Antibody Fv variants against an iron-sulfur cluster biosynthesis protein from Actinospicaceae

The surface covered by the antibody Fv comprised one face of a helix, the loop that follows it and neighboring strands of the target, an iron-sulfur cluster biosynthesis protein from Actinospicaceae. It combined leucine, isoleucine, valine and phenylalanine side chains with acidic residues and glutamines. All structures and outcomes described here were computed, and none was measured in an experiment.

Target sequence: MLALTDTAVGVIHDLTTQPGLPDGTGLRIAPQAGDNGVGPAFALSLSQAPQAADEVIETADTRVYLEPGVAQQLDDKVLDAHIDEQGEIAFLISQQQPPHTPWQGE

Starting design: VH: QVQLVQSGAEVKKPGASVKVSCKASGYSSINYYIHWVRQAPGQGLEWVGWINPYNGKTFYAQKFRGRVTMTRDTSISTAYMELSRLRSDDTAVYYCARMYKFGSMKINFLAPWGRGTLVTVSS VL: QAVLTQPPSVSGAPGQRVTISCTGSSSNIGAGNSVHWYQQLPGTAPKLLIYEINLRASGVPDRFSGSKSGTSASLAITGLQAEDEADYYCQSWDDSLSRAVFGGGTQLTVL

Binder residues carry the prefix H: for the heavy chain or L: for the light chain, and target residues have no prefix. Numbering is sequential along each chain. Each variant was made from, and compared with, the working design, meaning the best design up to that point.

The substitution H:N31M, in CDR-H1, gave a large predicted loss. H:Asn31 had rested against Ile83 and Gly87 of the target, whereas the variant could not be placed on the target with confidence. The longer, nonpolar methionine may have fitted poorly in a space suited to a compact amide. Asparagine was retained.

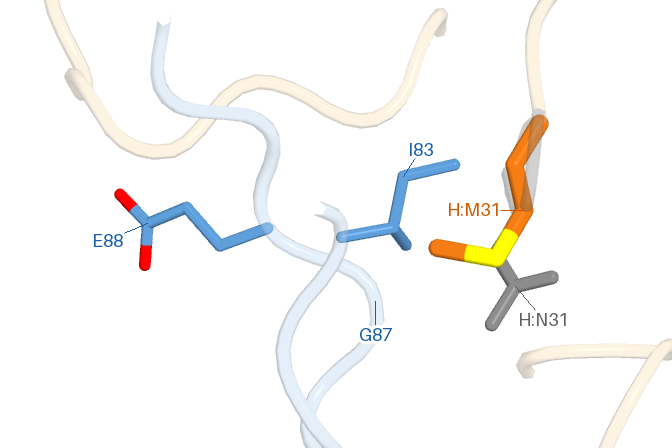
H:N31M laid onto the earlier design's pose near Ile83, Gly87 and Glu88, with the old side chain gray, the new one orange and target residues blue. Only one of the repeated predictions is pictured each time, with dashes for its possible hydrogen bonds; the text follows the consensus of the predictions, so the two can differ.

In CDR-H3, H:M105L left the prediction essentially unchanged. H:Met105 had reached across Leu15, Leu27, Leu44, Ser45 and Phe91, a largely hydrophobic patch, while the shorter, branched leucine met only Leu44 and Phe91. Elsewhere, H:Ser29 gained contact with Gly10, and the backbone of H:Ile30 formed a hydrogen bond to Asp14, which may have offset the reduced reach. Methionine stayed.

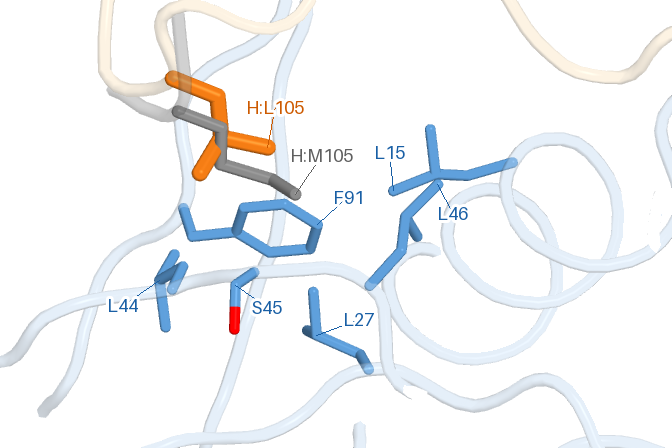
H:M105L with target residues Leu15, Leu27, Leu44, Ser45, Leu46 and Phe91.

The CDR-H1 variant H:Y33S was strongly disfavored by the calculation and was set aside. H:Tyr33 had only grazed Gln86, yet with serine no reliable binding arrangement emerged. So slight a contact did not explain the loss, although the aromatic ring may have supported the neighboring binder loops.

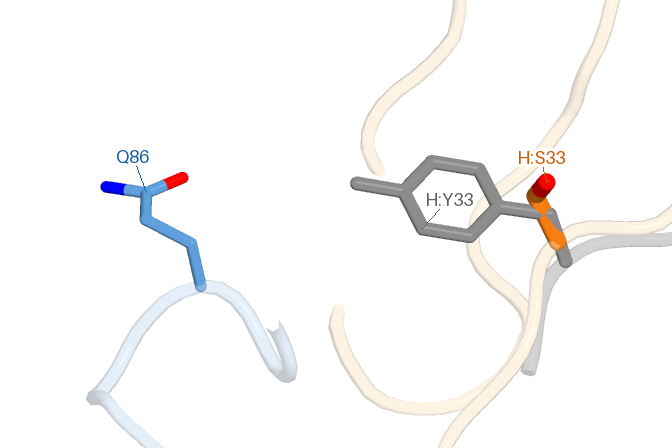
H:Y33S beside target residue Gln86.

A large predicted loss followed from L:S58Y in CDR-L2. L:Ser58 had formed a backbone-to-backbone hydrogen bond with Gly20, and the variant's position on the target was uncertain. Tyrosine has the same backbone groups, so the likelier difficulty was accommodating a bulky ring where the chains approached closely. Serine was kept.

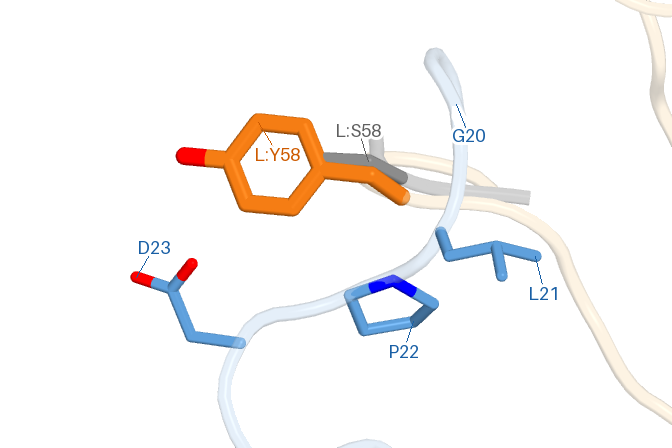
L:S58Y with the target loop residues Gly20, Leu21, Pro22 and Asp23.

At the adjacent position, L:A57P was heavily disfavored by the calculation. L:Ala57 had made only glancing contact with Gly20 and Pro22, and the proline variant yielded no dependable model of the complex. Proline restricts the backbone and removes its amide hydrogen, so it may have distorted the segment through which L:Arg56 and L:Ser58 bonded to the target. The starting sequence remained the working design.

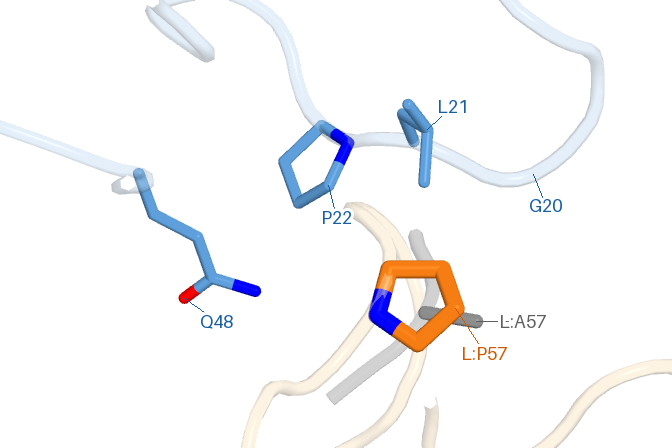
L:A57P laid onto the earlier design's pose, with target residues Gly20, Leu21, Pro22 and Gln48.

H:S104N, in CDR-H3, produced a predicted gain. H:Ser104 had lain at the edge of contact with Leu44, Ile89, Ala90 and Phe91. Asparagine settled against Ala90 and hydrogen-bonded to the backbone of Phe91, suggesting that its longer side chain could reach a strand backbone that serine could not. H:Tyr33 also gained a hydrogen bond to Glu88. This variant became the working design.

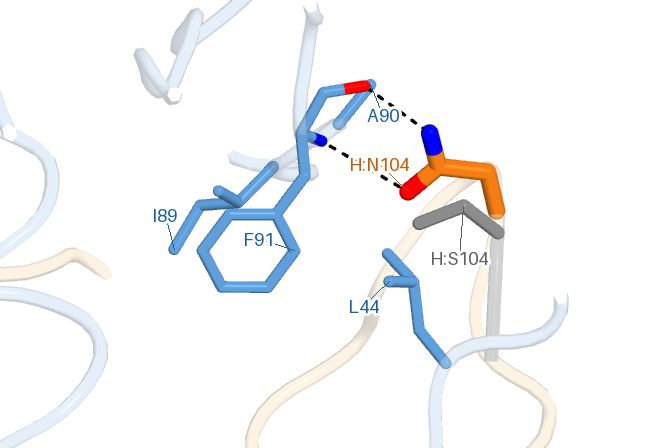
H:S104N with target residues Leu44, Ile89, Ala90 and Phe91.

One residue earlier in the loop, H:G103Y made no appreciable difference to the prediction and was not adopted. H:Gly103 had formed a backbone-to-backbone hydrogen bond with Ile89. Tyrosine preserved it, lay against Asp84, Glu88 and Ala90, and hydrogen-bonded to Asp84. The site apparently had room for a large side chain, but added contact alone brought no advantage.

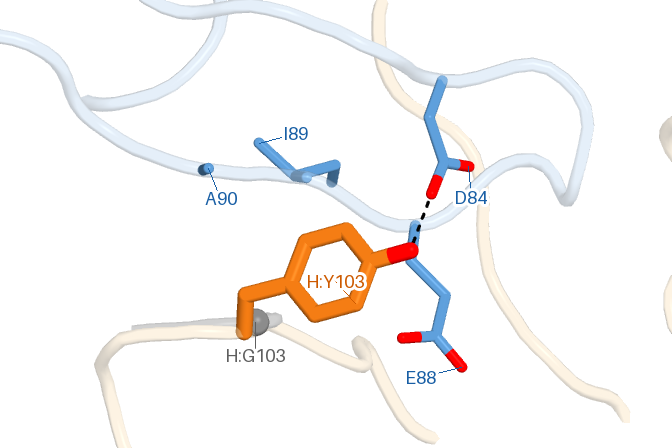
H:G103Y with target residues Asp84, Glu88, Ile89 and Ala90.

At the same position, H:G103K was favored by the calculation. Lysine kept the backbone bond that glycine had made to Ile89, contacted Glu88 and Ala90, and formed a salt bridge with Asp84. The gain came even though Glu88 lost its hydrogen bond from H:Tyr33 and its salt bridge with H:Lys101. Since tyrosine had covered similar ground without benefit, positive charge beside the acidic residues was the probable cause. Lysine was carried forward with H:Asn104.

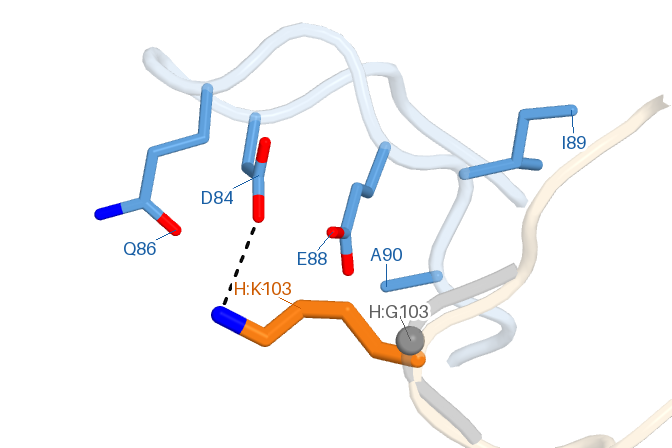
H:G103K with target residues Asp84, Gln86, Glu88, Ile89 and Ala90.

Reversing that charge with H:K103E caused a large predicted loss. Glutamate maintained the backbone bond to Ile89 and the contact with Ala90, but the salt bridge gave way to a negative charge close to Asp84 and Glu88. Repulsion was the likely explanation, consistent with the order seen at this position: lysine first, glycine and tyrosine about level, and glutamate well below lysine. H:Lys103 was retained.

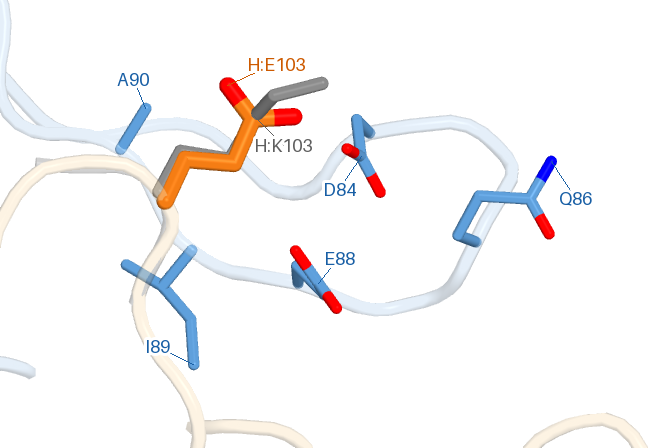
H:K103E with target residues Asp84, Gln86, Glu88, Ile89 and Ala90.

Further along CDR-H3, H:F109L gave a predicted gain and entered the working design. H:Phe109 had pressed against Gln18, Leu21 and Leu46, whereas leucine only brushed Gln18 and Leu21. A contact between H:Ile107 and Leu15 also disappeared. These reduced contacts did not account for the gain, though a smaller side chain may have eased crowding around the loop.

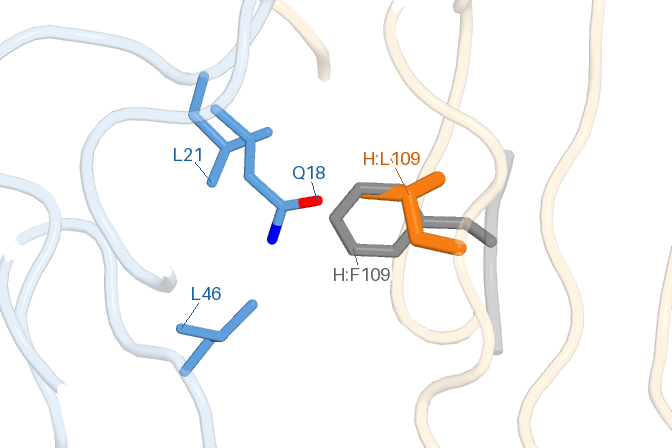
H:F109L with target residues Gln18, Leu21 and Leu46.

The calculation strongly disfavored L:E52L in CDR-L2. Both glutamate and leucine lay against Leu46, but in the variant L:Tyr51 lost contact with Leu46 and H:Met105 lost contact with Ser45. Although leucine would seem a natural partner for a hydrophobic residue, its branched side chain may have disturbed the surrounding packing. Glutamate stayed in place.

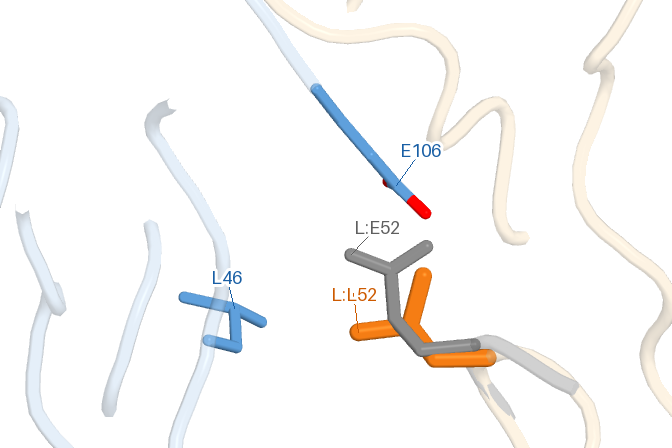
L:E52L with target residues Leu46 and Glu106.

H:F102W and H:K103Y, made together in CDR-H3, resulted in a large predicted loss. Tryptophan occupied the same hydrophobic site as H:Phe102, among Val11, Leu15, Ile89 and Phe91. Tyrosine kept the contacts with Glu88, Ile89 and Ala90 but replaced the salt bridge to Asp84 with a hydrogen bond, and H:Gln1 lost contact with Pro19. Removal of the charge plausibly contributed, and the larger tryptophan ring may have fitted less well, but the effects could not be separated. Neither substitution was kept.

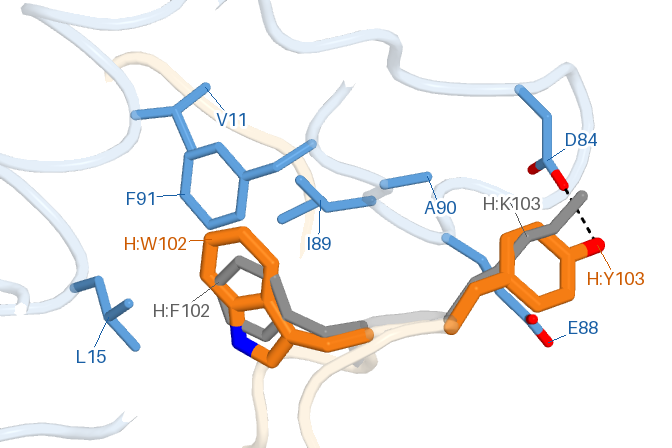
H:F102W and H:K103Y with target residues Val11, Leu15, Asp84, Glu88, Ile89, Ala90 and Phe91.

The combination of H:I30T in CDR-H1 and H:A111N in CDR-H3 was favored by the calculation. Threonine retained the contacts of H:Ile30 with Val11 and Ile89 and its backbone hydrogen bond to Asp14, while giving up packing against Asp14 and Ile83. H:Ala111 had scarcely reached Gln18 and Pro19, whereas asparagine hydrogen-bonded to the Pro19 backbone.

Elsewhere, H:Asn31 gained a hydrogen bond to the Gly87 backbone, H:Tyr100 met Ile89, and L:Ser58 settled against Gly20. H:Asn52 lost its bond to the Gln86 backbone, H:Lys103 its contact with Glu88, and H:Asn104 its contact with Ala90. The new bonds to the target backbone may have outweighed these losses, but neither substitution could be credited alone. Both were carried forward.

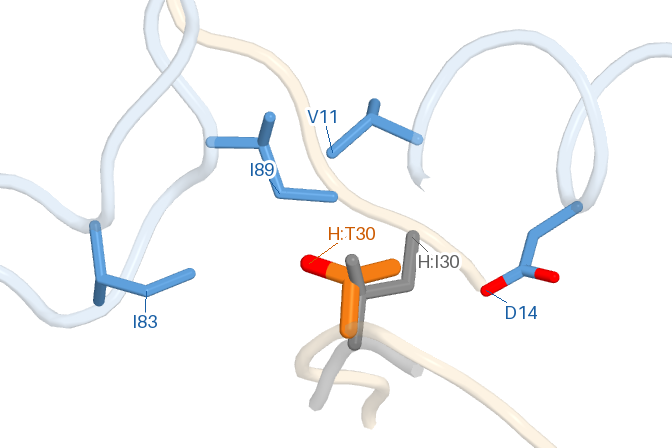
H:I30T with target residues Val11, Asp14, Ile83 and Ile89.

With H:Y100L in CDR-H3, the prediction stayed about level. H:Tyr100 had contacted Asp14, Gln18 and Ile89, while leucine contacted Asp14 and Leu15. H:Lys103 gained packing against Asp84 and Glu88, and H:Asn104 against Leu44. One set of contacts appeared to compensate for the other, suggesting that an aromatic ring was not essential here. The working design kept tyrosine.

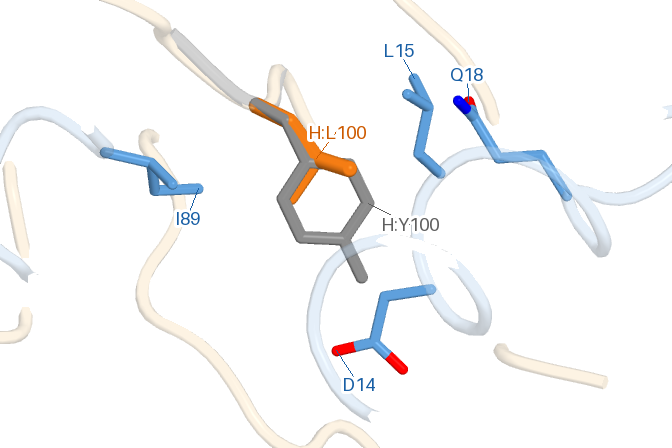
H:Y100L with target residues Asp14, Leu15, Gln18 and Ile89.

Lengthening an amide side chain with H:N104Q was roughly neutral in the calculation. Like H:Asn104, glutamine lay against Phe91 and hydrogen-bonded to its backbone, and it also touched Ala90. That bond, shared by both amides and absent with serine, seemed to be the useful feature at this position. Asparagine was retained.

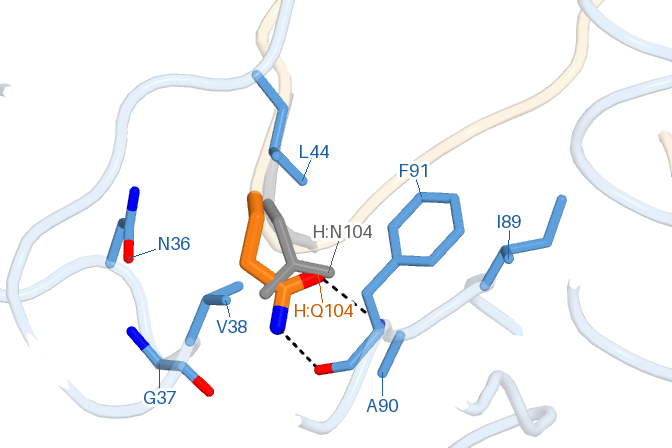
H:N104Q with nearby target residues, including Leu44, Ile89, Ala90 and Phe91.

The best design overall carried H:I30T, H:G103K, H:S104N, H:F109L and H:A111N, with the light chain unchanged. It showed a large predicted gain over the starting design, and its interface was modelled with confidence.

Final design: VH: QVQLVQSGAEVKKPGASVKVSCKASGYSSTNYYIHWVRQAPGQGLEWVGWINPYNGKTFYAQKFRGRVTMTRDTSISTAYMELSRLRSDDTAVYYCARMYKFKNMKINLLNPWGRGTLVTVSS VL: QAVLTQPPSVSGAPGQRVTISCTGSSSNIGAGNSVHWYQQLPGTAPKLLIYEINLRASGVPDRFSGSKSGTSASLAITGLQAEDEADYYCQSWDDSLSRAVFGGGTQLTVL

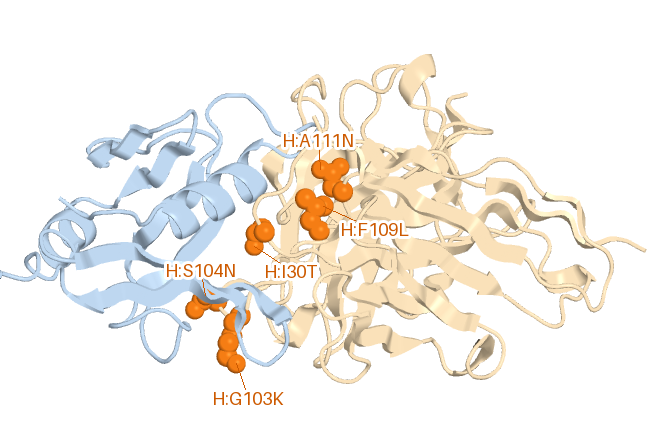
The whole final complex, with the target pale blue, the binder pale orange and the side chains that differ from the start as orange spheres.

Taken together, the predictions favored a binder whose CDR-H3 paired with the target backbone at Ile89, through H:Lys101 and H:Lys103, and covered the adjacent hydrophobic surface. H:Phe102 sat among Val11, Leu15, Ile89 and Phe91, and either methionine or leucine served at H:105 against Leu44 and Phe91. Around this core, the calculation preferred a positive charge at H:103 facing Asp84 and an amide at H:104 that reached the Phe91 backbone. It accepted tyrosine or leucine at H:100 and preferred leucine to phenylalanine at H:109. Threonine at H:30 and asparagine at H:111 were favored as a pair.

On the flanks, the favored designs held Asp14 through hydrogen bonds from small polar residues of CDR-H1, while CDR-L2 and L:Tyr51 engaged Gly20 to Pro22, Leu46 and Gln48. The predictions argued against a negative charge at H:103, tryptophan at H:102 combined with tyrosine at H:103, methionine at H:31, leucine at L:52, proline at L:57 and tyrosine at L:58. They also favored keeping the ring of H:Tyr33 over a serine, a sign that a residue with little direct target contact was not necessarily free to change.